Scientist: A lysine on one of the target's helices stands out, held between neighbouring aspartates of our nanobody. The target is bacterial small ribosomal subunit protein uS8, and numbering runs sequentially along each chain, with no antibody scheme.

Target sequence: MTDPIADMLIRIKNAFQARHKTVVIPASKIKLAIVKILKDEGYIEDFIYHDEKPQGKIEIIFKYDEIKRAFFSRS

Starting nanobody: EVQLVESGGGLVQAGGSLRLFCAASGFNFKDDVLAWLRQAPGKRREWVALIDDDLDTAYADSVKDRFTISRDNAKNTVSLQMNSLKPEDTAIYFCARIKGNSPLLWGQGTQVTVSS

A model of the two together, with the target as the first chain:
């Protein structure tokens, strides 16, 4: 069974823990809203929406510093 | 002038329930995503629950199966039913509107305090 929001959050966490520069996820209205909150609250550096068919993509951009470590290390 | 105003906060014992309300003025909810966020003392503000205009929802793991977000576009409100409250749910709760590339619109917040 899949929970699309849980899947997104796991993928973001895994990419951050692996110290990747970015991660790309399938877009949805709710996912975009969560990612915008994460940016505005300082959990991620930025994001880019790619309007693609059949489903858009969200490119999440990380910046590595001590403050962001706490959110993503909580497993 | 556009505003969001939260209400319904208060002091409640652990295991108890509260219902928060958020009313919009100066605009009507339509294709907006609505959210509740919270900020506990000494912590960053975190999202708690979201609802879109198709009534799809998302919940943070920490509140899943205990909190329920709902919206009433006719009354121009969004609400958060909080059941089985825990001391760690103590926070200022904020209502927010997410619309396209516009800046997030926030309310002033309502305090929820859960005593053990």
């Amino acid at each position: 069974m899949t929970d699309p929001i849980a899947d997104m959050l796991i993928r973001i966490k895994n990419a951050f823990q692996a110290r990747h520069k970015t991660v790309v996820i399938p877009a949805s209205k709710i996912k975009l809203a969560i990612v915008k909150i994460l940016k505005d609250e300082g959990y991620i550096e930025d994001f880019i929406y790619h309007d693609e068919k059949p489903q858009g993509k969200i490119e999440i951009i990380f910046k590595y510093d001590e403050i962001k470590r706490a959110f993503f290390s909580r497993s | 002038e556009v505003q969001l105003v939260e209400s319904g906060g208060g002091l409640v014992q652990a295991g108890g329930s509260l219902r928060l309300f958020c009313a919009a003025s100066g605009f009507n909810f339509k294709d907006d995503v609505l959210a509740w966020l919270r900020q506990a003392p000494g912590k960053r503000r975190e999202w708690v629950a979201l609802i879109d205009d198709d009534l799809d929802t998302a919940y943070a793991d920490s509140v899943k199966d205990r909190f329920t977000i709902s919206r009433d576009n006719a009354k121009n409100t969004v609400s958060l039913q909080m059941n089985s409250l825990k001391p760690e749910d103590t926070a200022i709760y904020f209502c927010a509107r997410i619309k396209g590339n516009s800046p997030l619109l926030w309310g002033q917040g309502t305090q929820v305090t859960v005593s053990s």

How do they fit together?

Colleague: The structures here are modelled, so every effect on binding is a prediction rather than a measurement. That lysine is target Lys29, which forms salt bridges with Asp53 and Asp54 in the binder's CDR2. Further along the helix, target Ala33, Ile34 and Ile37 offer a nonpolar patch to binder Trp47 and Leu50. CDR3 meets target Lys36, and the binder's framework Arg45 pairs with target Glu41.

Scientist: Every change is in the binder, and the reference is the best design so far. What does Leu50Met do?

Colleague: Computed binding goes down. Leucine at this CDR2 position rests on target Ala33 and Ile34. Methionine also reaches Ile30 and Ile37, but binder Trp47 loses its hold on target Ile37. The longer, more flexible chain may be competing with its neighbour.

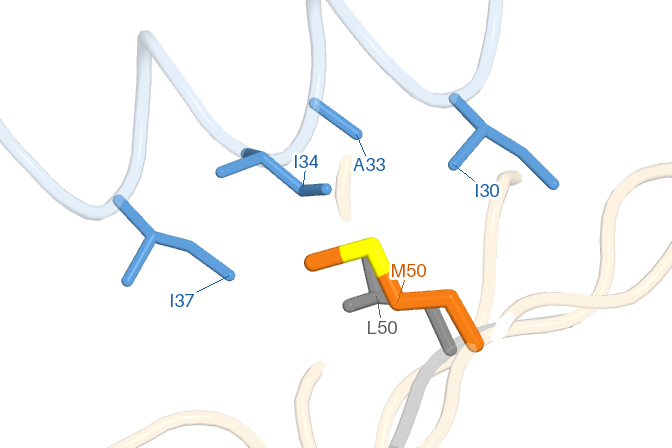
Leu50Met beside target Ile30, Ala33, Ile34 and Ile37, with the old side chain gray, the new one orange and the target's residues blue. Dashes in these pictures mark polar contacts in a single prediction; the text counts only contacts that most of the models share.

Scientist: What about Ala35Gly, Asp53Pro, Asp54Glu and Leu104Ile together?

Colleague: That variant lowers computed binding. Pro53 still touches target Lys29, but neither it nor Glu54 keeps a salt bridge. In CDR3, Ile104 extends its contact from target Lys36 to Ile37 and Asp40. The lost charge pairing may outweigh that gain, though the changes cannot be separated here.

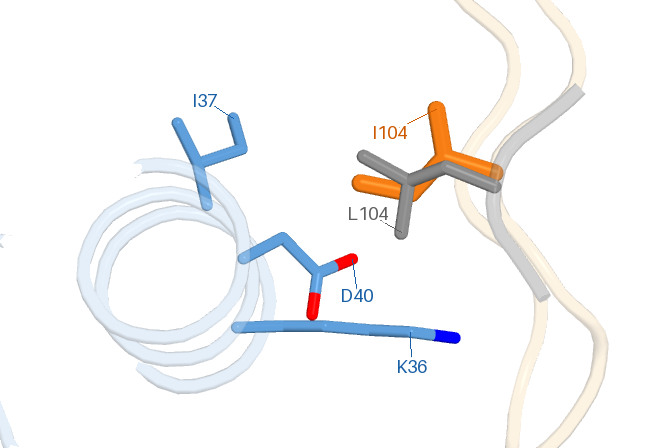
Leu104Ile with target Lys36, Ile37 and Asp40.

Scientist: And Asp52Lys, Asp53Gly and Asp56Glu, all in CDR2?

Colleague: Computed binding drops sharply. In the reference, Asp52 lies against target Lys29 and Ile30, and Asp53 pairs with that lysine. The variant cannot be placed reliably, so I can only infer that removing acids and adding a positive charge near Lys29 is unfavorable.

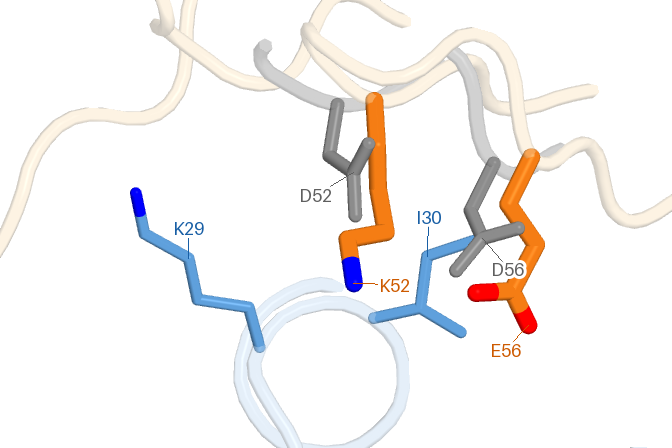
Asp52Lys and Asp56Glu near target Lys29 and Ile30.

Scientist: How do Leu50Thr, Asp52Glu and Ser102Asn fare?

Colleague: They take computed binding down. The smaller, more polar Thr50 leaves target Ala33 and Ile34 for Ile30. Glu52 adds a hydrogen bond to the backbone of target Ile30, while Asn102 keeps serine's main-chain bond to target Lys36. Poorer cover of the nonpolar patch is a plausible cost.

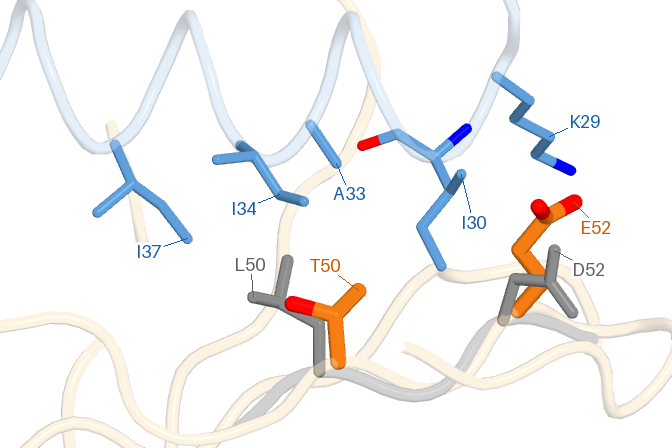
Leu50Thr and Asp52Glu with target Lys29, Ile30, Ala33, Ile34 and Ile37.

Scientist: What does Leu104Ile do alone?

Colleague: Computed binding goes up, and this becomes the reference. Leucine met only target Lys36, whereas isoleucine also meets Ile37 and Asp40, and the backbone of binder Gly100 gains a hydrogen bond to Lys36. Branching closer to the backbone seems to suit this side of the helix. Its earlier companions apparently masked the benefit.

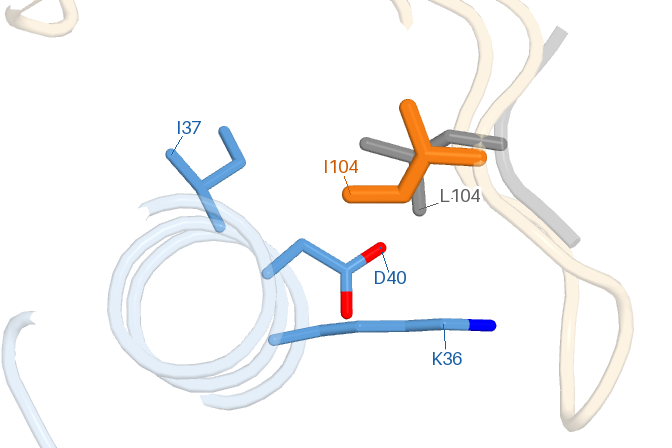
Leu104Ile against target Lys36, Ile37 and Asp40.

Scientist: With Ile104 carried forward, what comes of Leu50Tyr, Asp52Gln, Gly100Ala and Ser102Thr?

Colleague: A large fall in computed binding. Previously Leu50 covered target Ala33 and Ile34, Asp52 sat by target Lys29, and Gly100 and Ser102 bonded to target Lys36. No dependable arrangement emerges afterwards. Tyrosine might crowd the helix, but there are no contacts to confirm it.

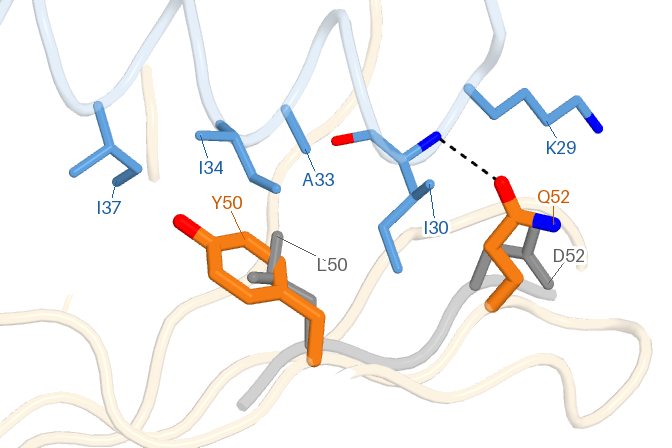
Leu50Tyr and Asp52Gln near target Lys29, Ile30, Ala33, Ile34 and Ile37.

Scientist: And Leu50Phe, Thr57Met, Pro103Ile and Ile104Thr?

Colleague: Computed binding goes far down, and the binder's position becomes uncertain. Thr57 and Pro103 only grazed the target, while Leu50 and Ile104 sat firmly on its helix. That makes the bulky ring at 50 and the smaller polar group at 104 the likelier culprits.

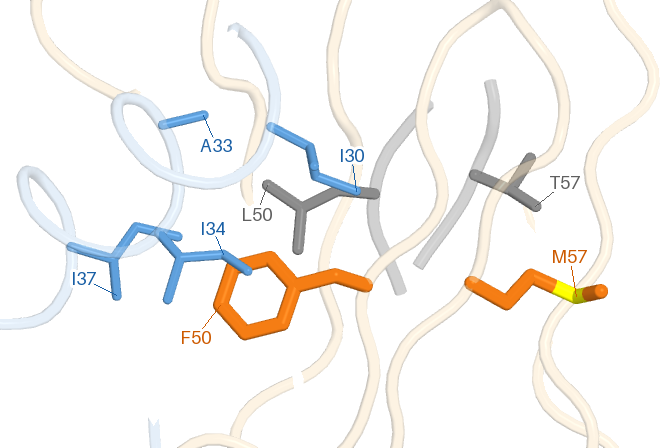
Leu50Phe and Thr57Met with target Ile30, Ala33, Ile34 and Ile37.

Scientist: What happens with Val33Pro, Leu50Glu, Asp52Ser and Pro103Met?

Colleague: Here computed binding falls steeply, with no trustworthy structure of the complex. Binder Val33, in CDR1, and Leu50 both leaned on target Ala33. Glutamate would bring a charge onto that nonpolar surface, and proline could distort the loop, though both explanations are conjecture.

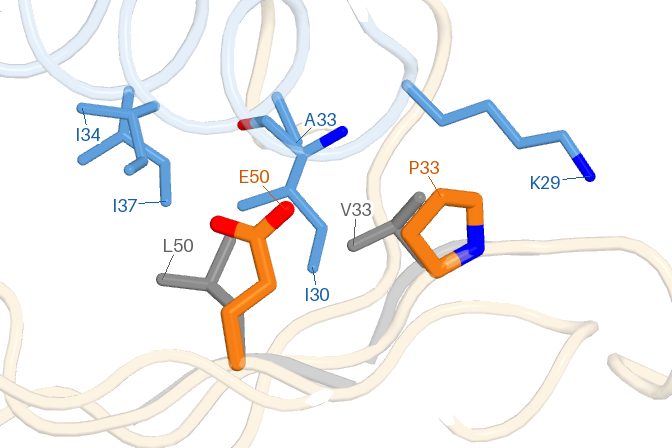
Leu50Glu and Val33Pro, laid onto the earlier design's pose, with target Lys29, Ile30, Ala33, Ile34 and Ile37.

Scientist: How about Asp52Phe, Asp56Trp and Pro103Glu?

Colleague: They send computed binding down a long way. Asp52 lay against target Lys29 and Ile30, while Asp56 and Pro103 were at the fringe. The new contacts are unresolved, but large aromatics may fit poorly where small acids bordered the lysine.

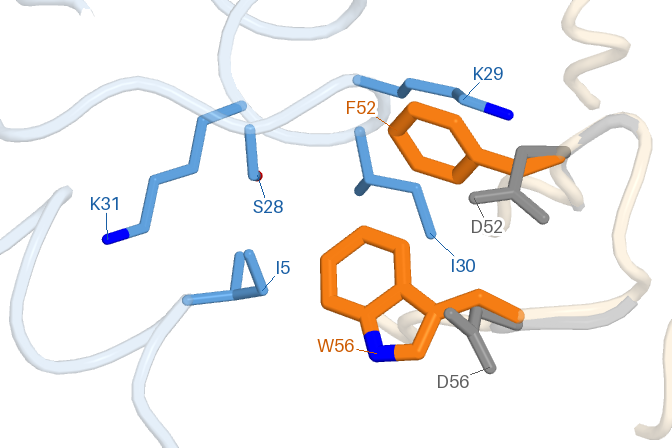
Asp52Phe and Asp56Trp, overlaid on the earlier design's pose, near target Ile5, Ser28, Lys29, Ile30 and Lys31.

Scientist: And Asp52Met, Asp54Gly, Tyr59Arg and Ser102Phe?

Colleague: Computed binding is much lower, and the variant finds no convincing placement. Glycine cannot supply Asp54's salt bridge to target Lys29, and methionine removes another nearby acid. That may matter, although arginine at 59, previously out of steady contact, or phenylalanine near target Lys36 could contribute.

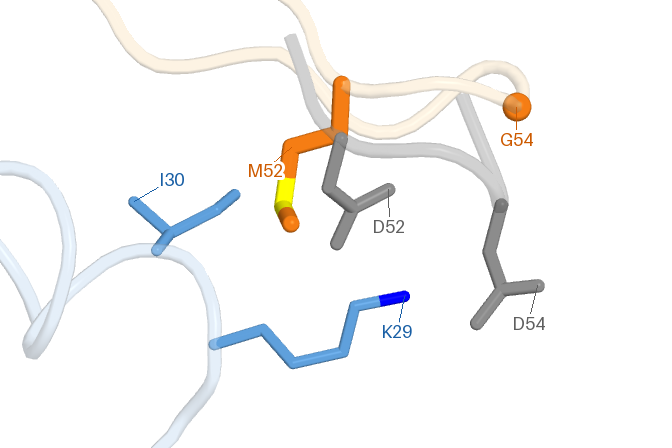
Asp52Met and Asp54Gly beside target Lys29 and Ile30.

Scientist: What do Leu50Trp, Asp54Ser, Ile98Met and Gly100Leu give?

Colleague: A steep drop in computed binding. Leu50 and Ile98 shared the patch around target Ala33, Asp54 paired with target Lys29, and Gly100 bonded to target Lys36. The variant's geometry is too uncertain to read. Crowding by tryptophan and loss of the acid are both reasonable suspects.

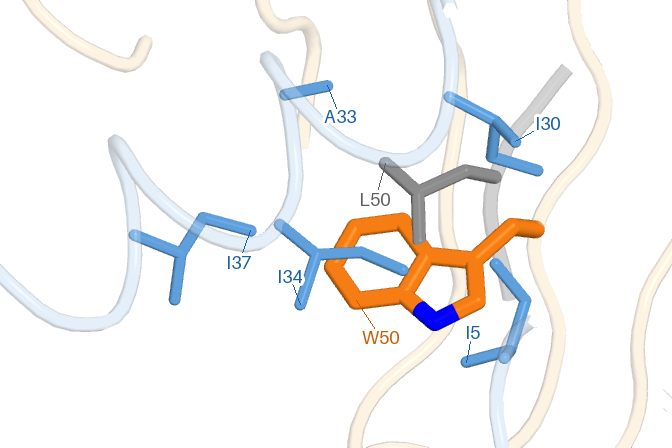
Leu50Trp among target Ile5, Ile30, Ala33, Ile34 and Ile37.

Scientist: What about Ile98Val, Lys99Arg, Gly100Trp and Ser102Asp, all in CDR3?

Colleague: Computed binding rises, so all four enter the reference. Trp100 gives up glycine's backbone bond to target Lys36 and lies against target Leu32, Phe47 and Tyr49. Val98 keeps target Ala33 and Ile37 and adds Lys36, which Arg99 only brushes and Asp102 still bonds through its backbone. The new aromatic contact plausibly drives the gain, though it is not isolated. Meanwhile Asp52 loses its contact with target Lys29, and Asp54 its salt bridge.

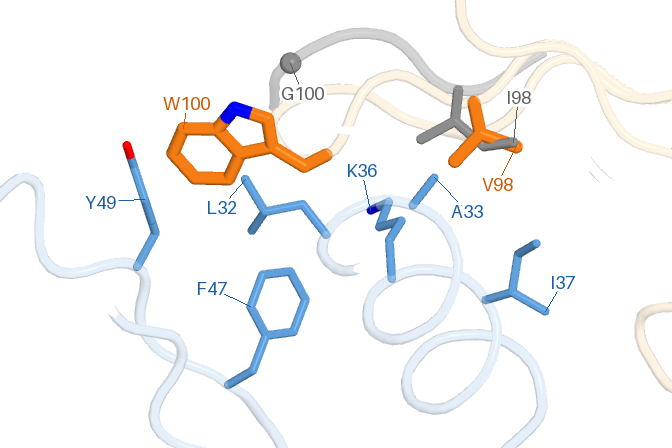
Ile98Val and Gly100Trp with target Leu32, Ala33, Lys36, Ile37, Phe47 and Tyr49.

Scientist: On that reference, what does Asp52Lys do by itself?

Colleague: It brings computed binding down. The side chain shifts from target Ile30 to Lys29, and binder Asp53 loses its salt bridge to that lysine. Binder Asp31 forms one instead, evidently without making up the difference. The added positive charge probably disturbs the acidic surroundings of Lys29.

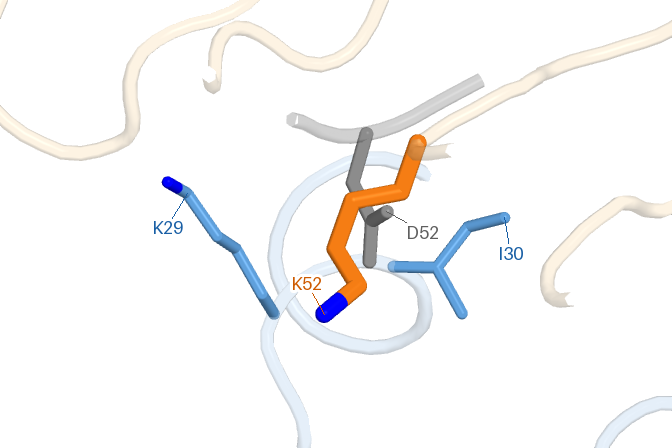
Asp52Lys next to target Lys29 and Ile30.

Scientist: And Asp102Glu?

Colleague: Computed binding stays about level, and the reference keeps Asp102. Either residue bonds to target Lys36 through its own backbone, which may be why a longer side chain makes so little difference.

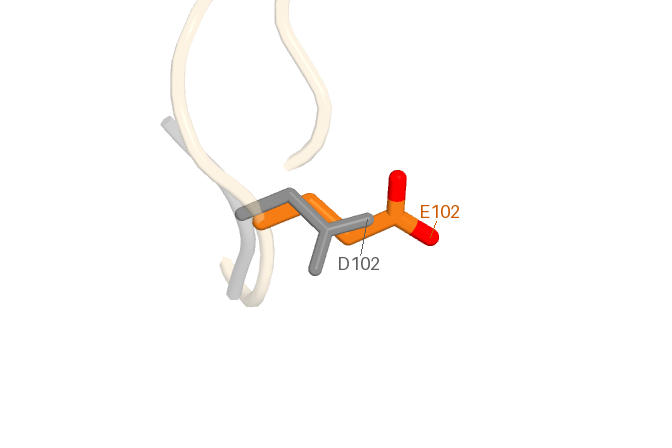
Asp102Glu, with no target residue near enough to be drawn.

Scientist: How does a variant with Asp31Gly, Val98Phe and Trp100Gly compare?

Colleague: Its computed binding is lower. Positions 31 and 98 keep their partners, but Gly100 leaves target Leu32, Phe47 and Tyr49 and resumes its backbone bond to Lys36. Framework contacts shift too, with binder Trp47 losing target Leu9. This supports a role for Trp100 without proving it.

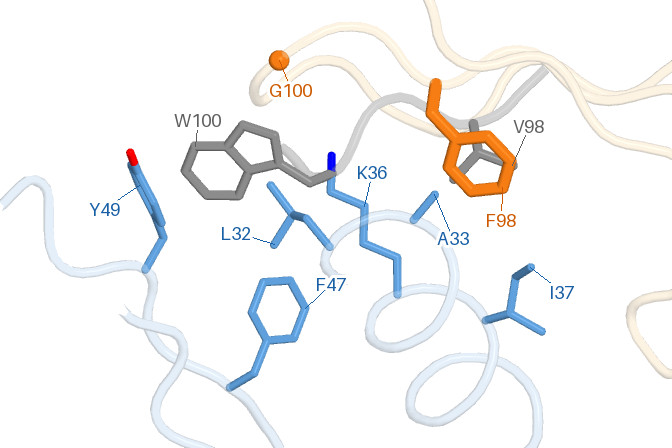
Val98Phe and Trp100Gly with target Leu32, Ala33, Lys36, Ile37, Phe47 and Tyr49.

Scientist: What happens with Val33Ile, Thr57Gln and Pro103Glu?

Colleague: Computed binding goes up, and all three are carried forward. Ile33 meets target Lys29 and Ala33 just as valine did, Gln57 still skims target Ile30, and Glu103 loses proline's faint contact with target Lys36. These contacts hardly explain the gain. Binder Asp54 does recover its salt bridge to Lys29, so the effect may be indirect.

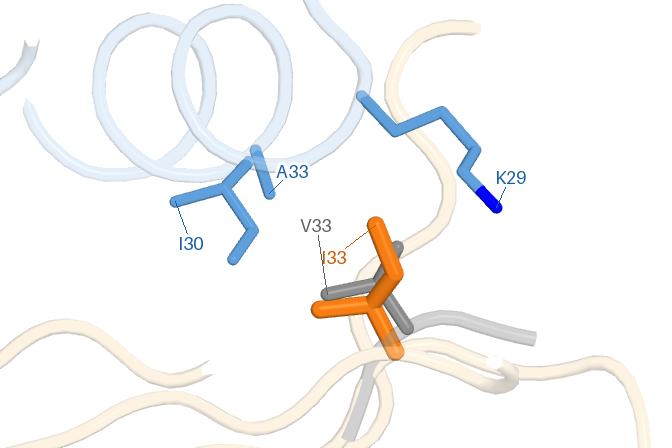
Val33Ile beside target Lys29, Ile30 and Ala33.

Scientist: And Ala35Tyr, Ala58Val, Asp102Lys and Ile104Asp?

Colleague: Together they cut computed binding sharply. Asp104 gains a salt bridge to target Lys36, but gives up isoleucine's nonpolar fit and sits near the like charge of target Asp40. Tyr35 presses closer to target Ile37, Val58 and Lys102 retain their positions' contacts, and binder Arg44 and Arg45 let go of target Tyr43. The new salt bridge seems too little to offset the repulsion and losses.

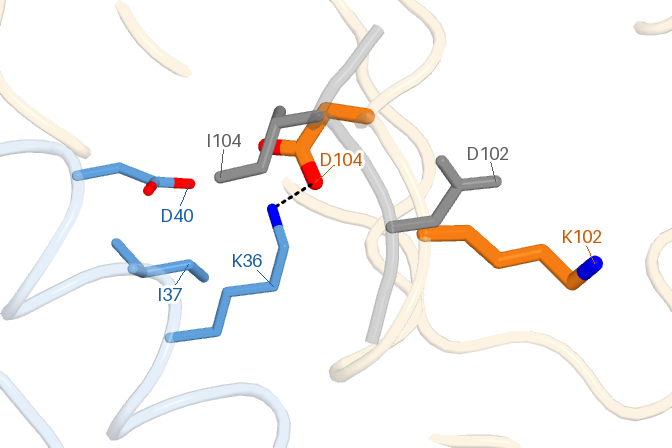
Ile104Asp and Asp102Lys with target Lys36, Ile37 and Asp40.

Scientist: What about Ile33Trp, Asp54Tyr and Trp100Gln?

Colleague: Computed binding goes down by a wide margin. Gln100 keeps target Leu32 and makes a backbone bond to Lys36, but loses Phe47 and Tyr49. Tyr54 touches target Lys29 without pairing with its charge, and Trp33 adds target Leu32. Losing the aromatic contact and a salt bridge together probably accounts for much of the fall.

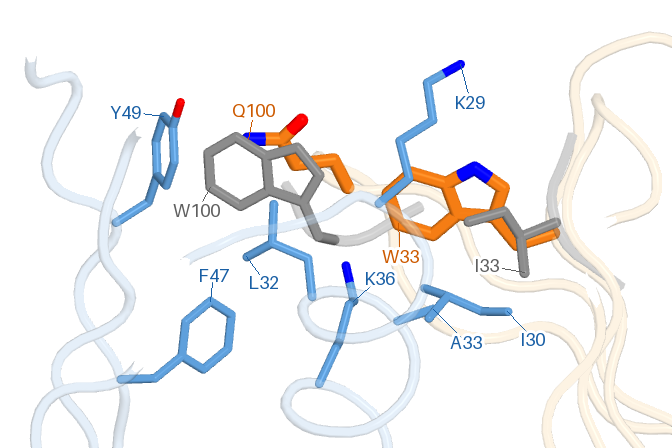
Trp100Gln and Ile33Trp with target residues including Lys29, Leu32, Ala33, Phe47 and Tyr49.

Scientist: How do Leu50Pro, Asp53Val, Asp54Glu and Asp56Glu fare?

Colleague: They lower computed binding greatly. Neither Val53 nor Glu54 holds target Lys29, so the salt bridges vanish. Pro50 keeps target Ile34 but trades Ala33 for Ile30, which Glu56 now also contacts. Glu54 has missed the lysine in both variants carrying it, suggesting that length matters as well as charge, although Asp53 was replaced each time.

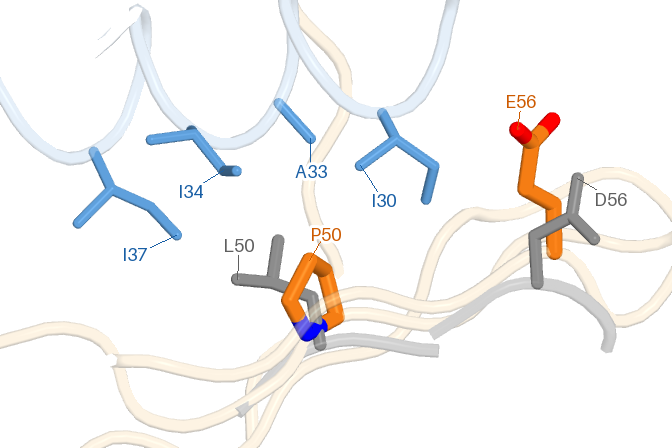
Leu50Pro and Asp56Glu near target Ile30, Ala33, Ile34 and Ile37.

Scientist: Which design comes out best overall?

Colleague: The one carrying Val33Ile, Thr57Gln, Ile98Val, Lys99Arg, Gly100Trp, Ser102Asp, Pro103Glu and Leu104Ile. Its computed binding is far above the starting design's, and its interface is predicted with confidence.

Final sequence: EVQLVESGGGLVQAGGSLRLFCAASGFNFKDDILAWLRQAPGKRREWVALIDDDLDQAYADSVKDRFTISRDNAKNTVSLQMNSLKPEDTAIYFCARVRWNDEILWGQGTQVTVSS

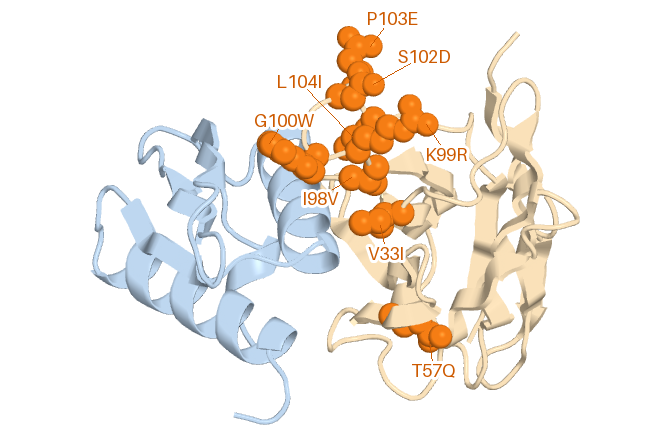
The whole final complex, with the target pale blue, the binder pale orange and side chains that differ from the start as orange spheres.

Scientist: So what does this target want from a binder?

Colleague: The predictions favor short acids around target Lys29, with binder Asp53 and Asp54 forming salt bridges and Asp52 alongside. Over target Ala33, Ile34 and Ile37, they favor medium-sized branched nonpolar residues at binder positions 33, 50, 98 and 104. Single changes support leucine over methionine at 50 and isoleucine over leucine at 104. Tryptophan at 100 appears to suit target Leu32, Phe47 and Tyr49, though that evidence comes from combined changes.

Binder position 102 works through its backbone and accepts either acid. The framework also carries part of the interface, though these residues are never varied: Trp47 and Leu37 lie on target Ile37, Arg44, Arg45 and Trp106 gather around target Glu41 to Tyr43, and Lys64 pairs with target Asp3.

The predictions argue against lysine at binder position 52. With less certainty about individual changes, they also argue against stripping acids from CDR2, putting rings or polar groups at 50, and placing an acid at 104 beside target Asp40. Extra contacts alone do not ensure higher computed binding, so weigh each new one against what it displaces.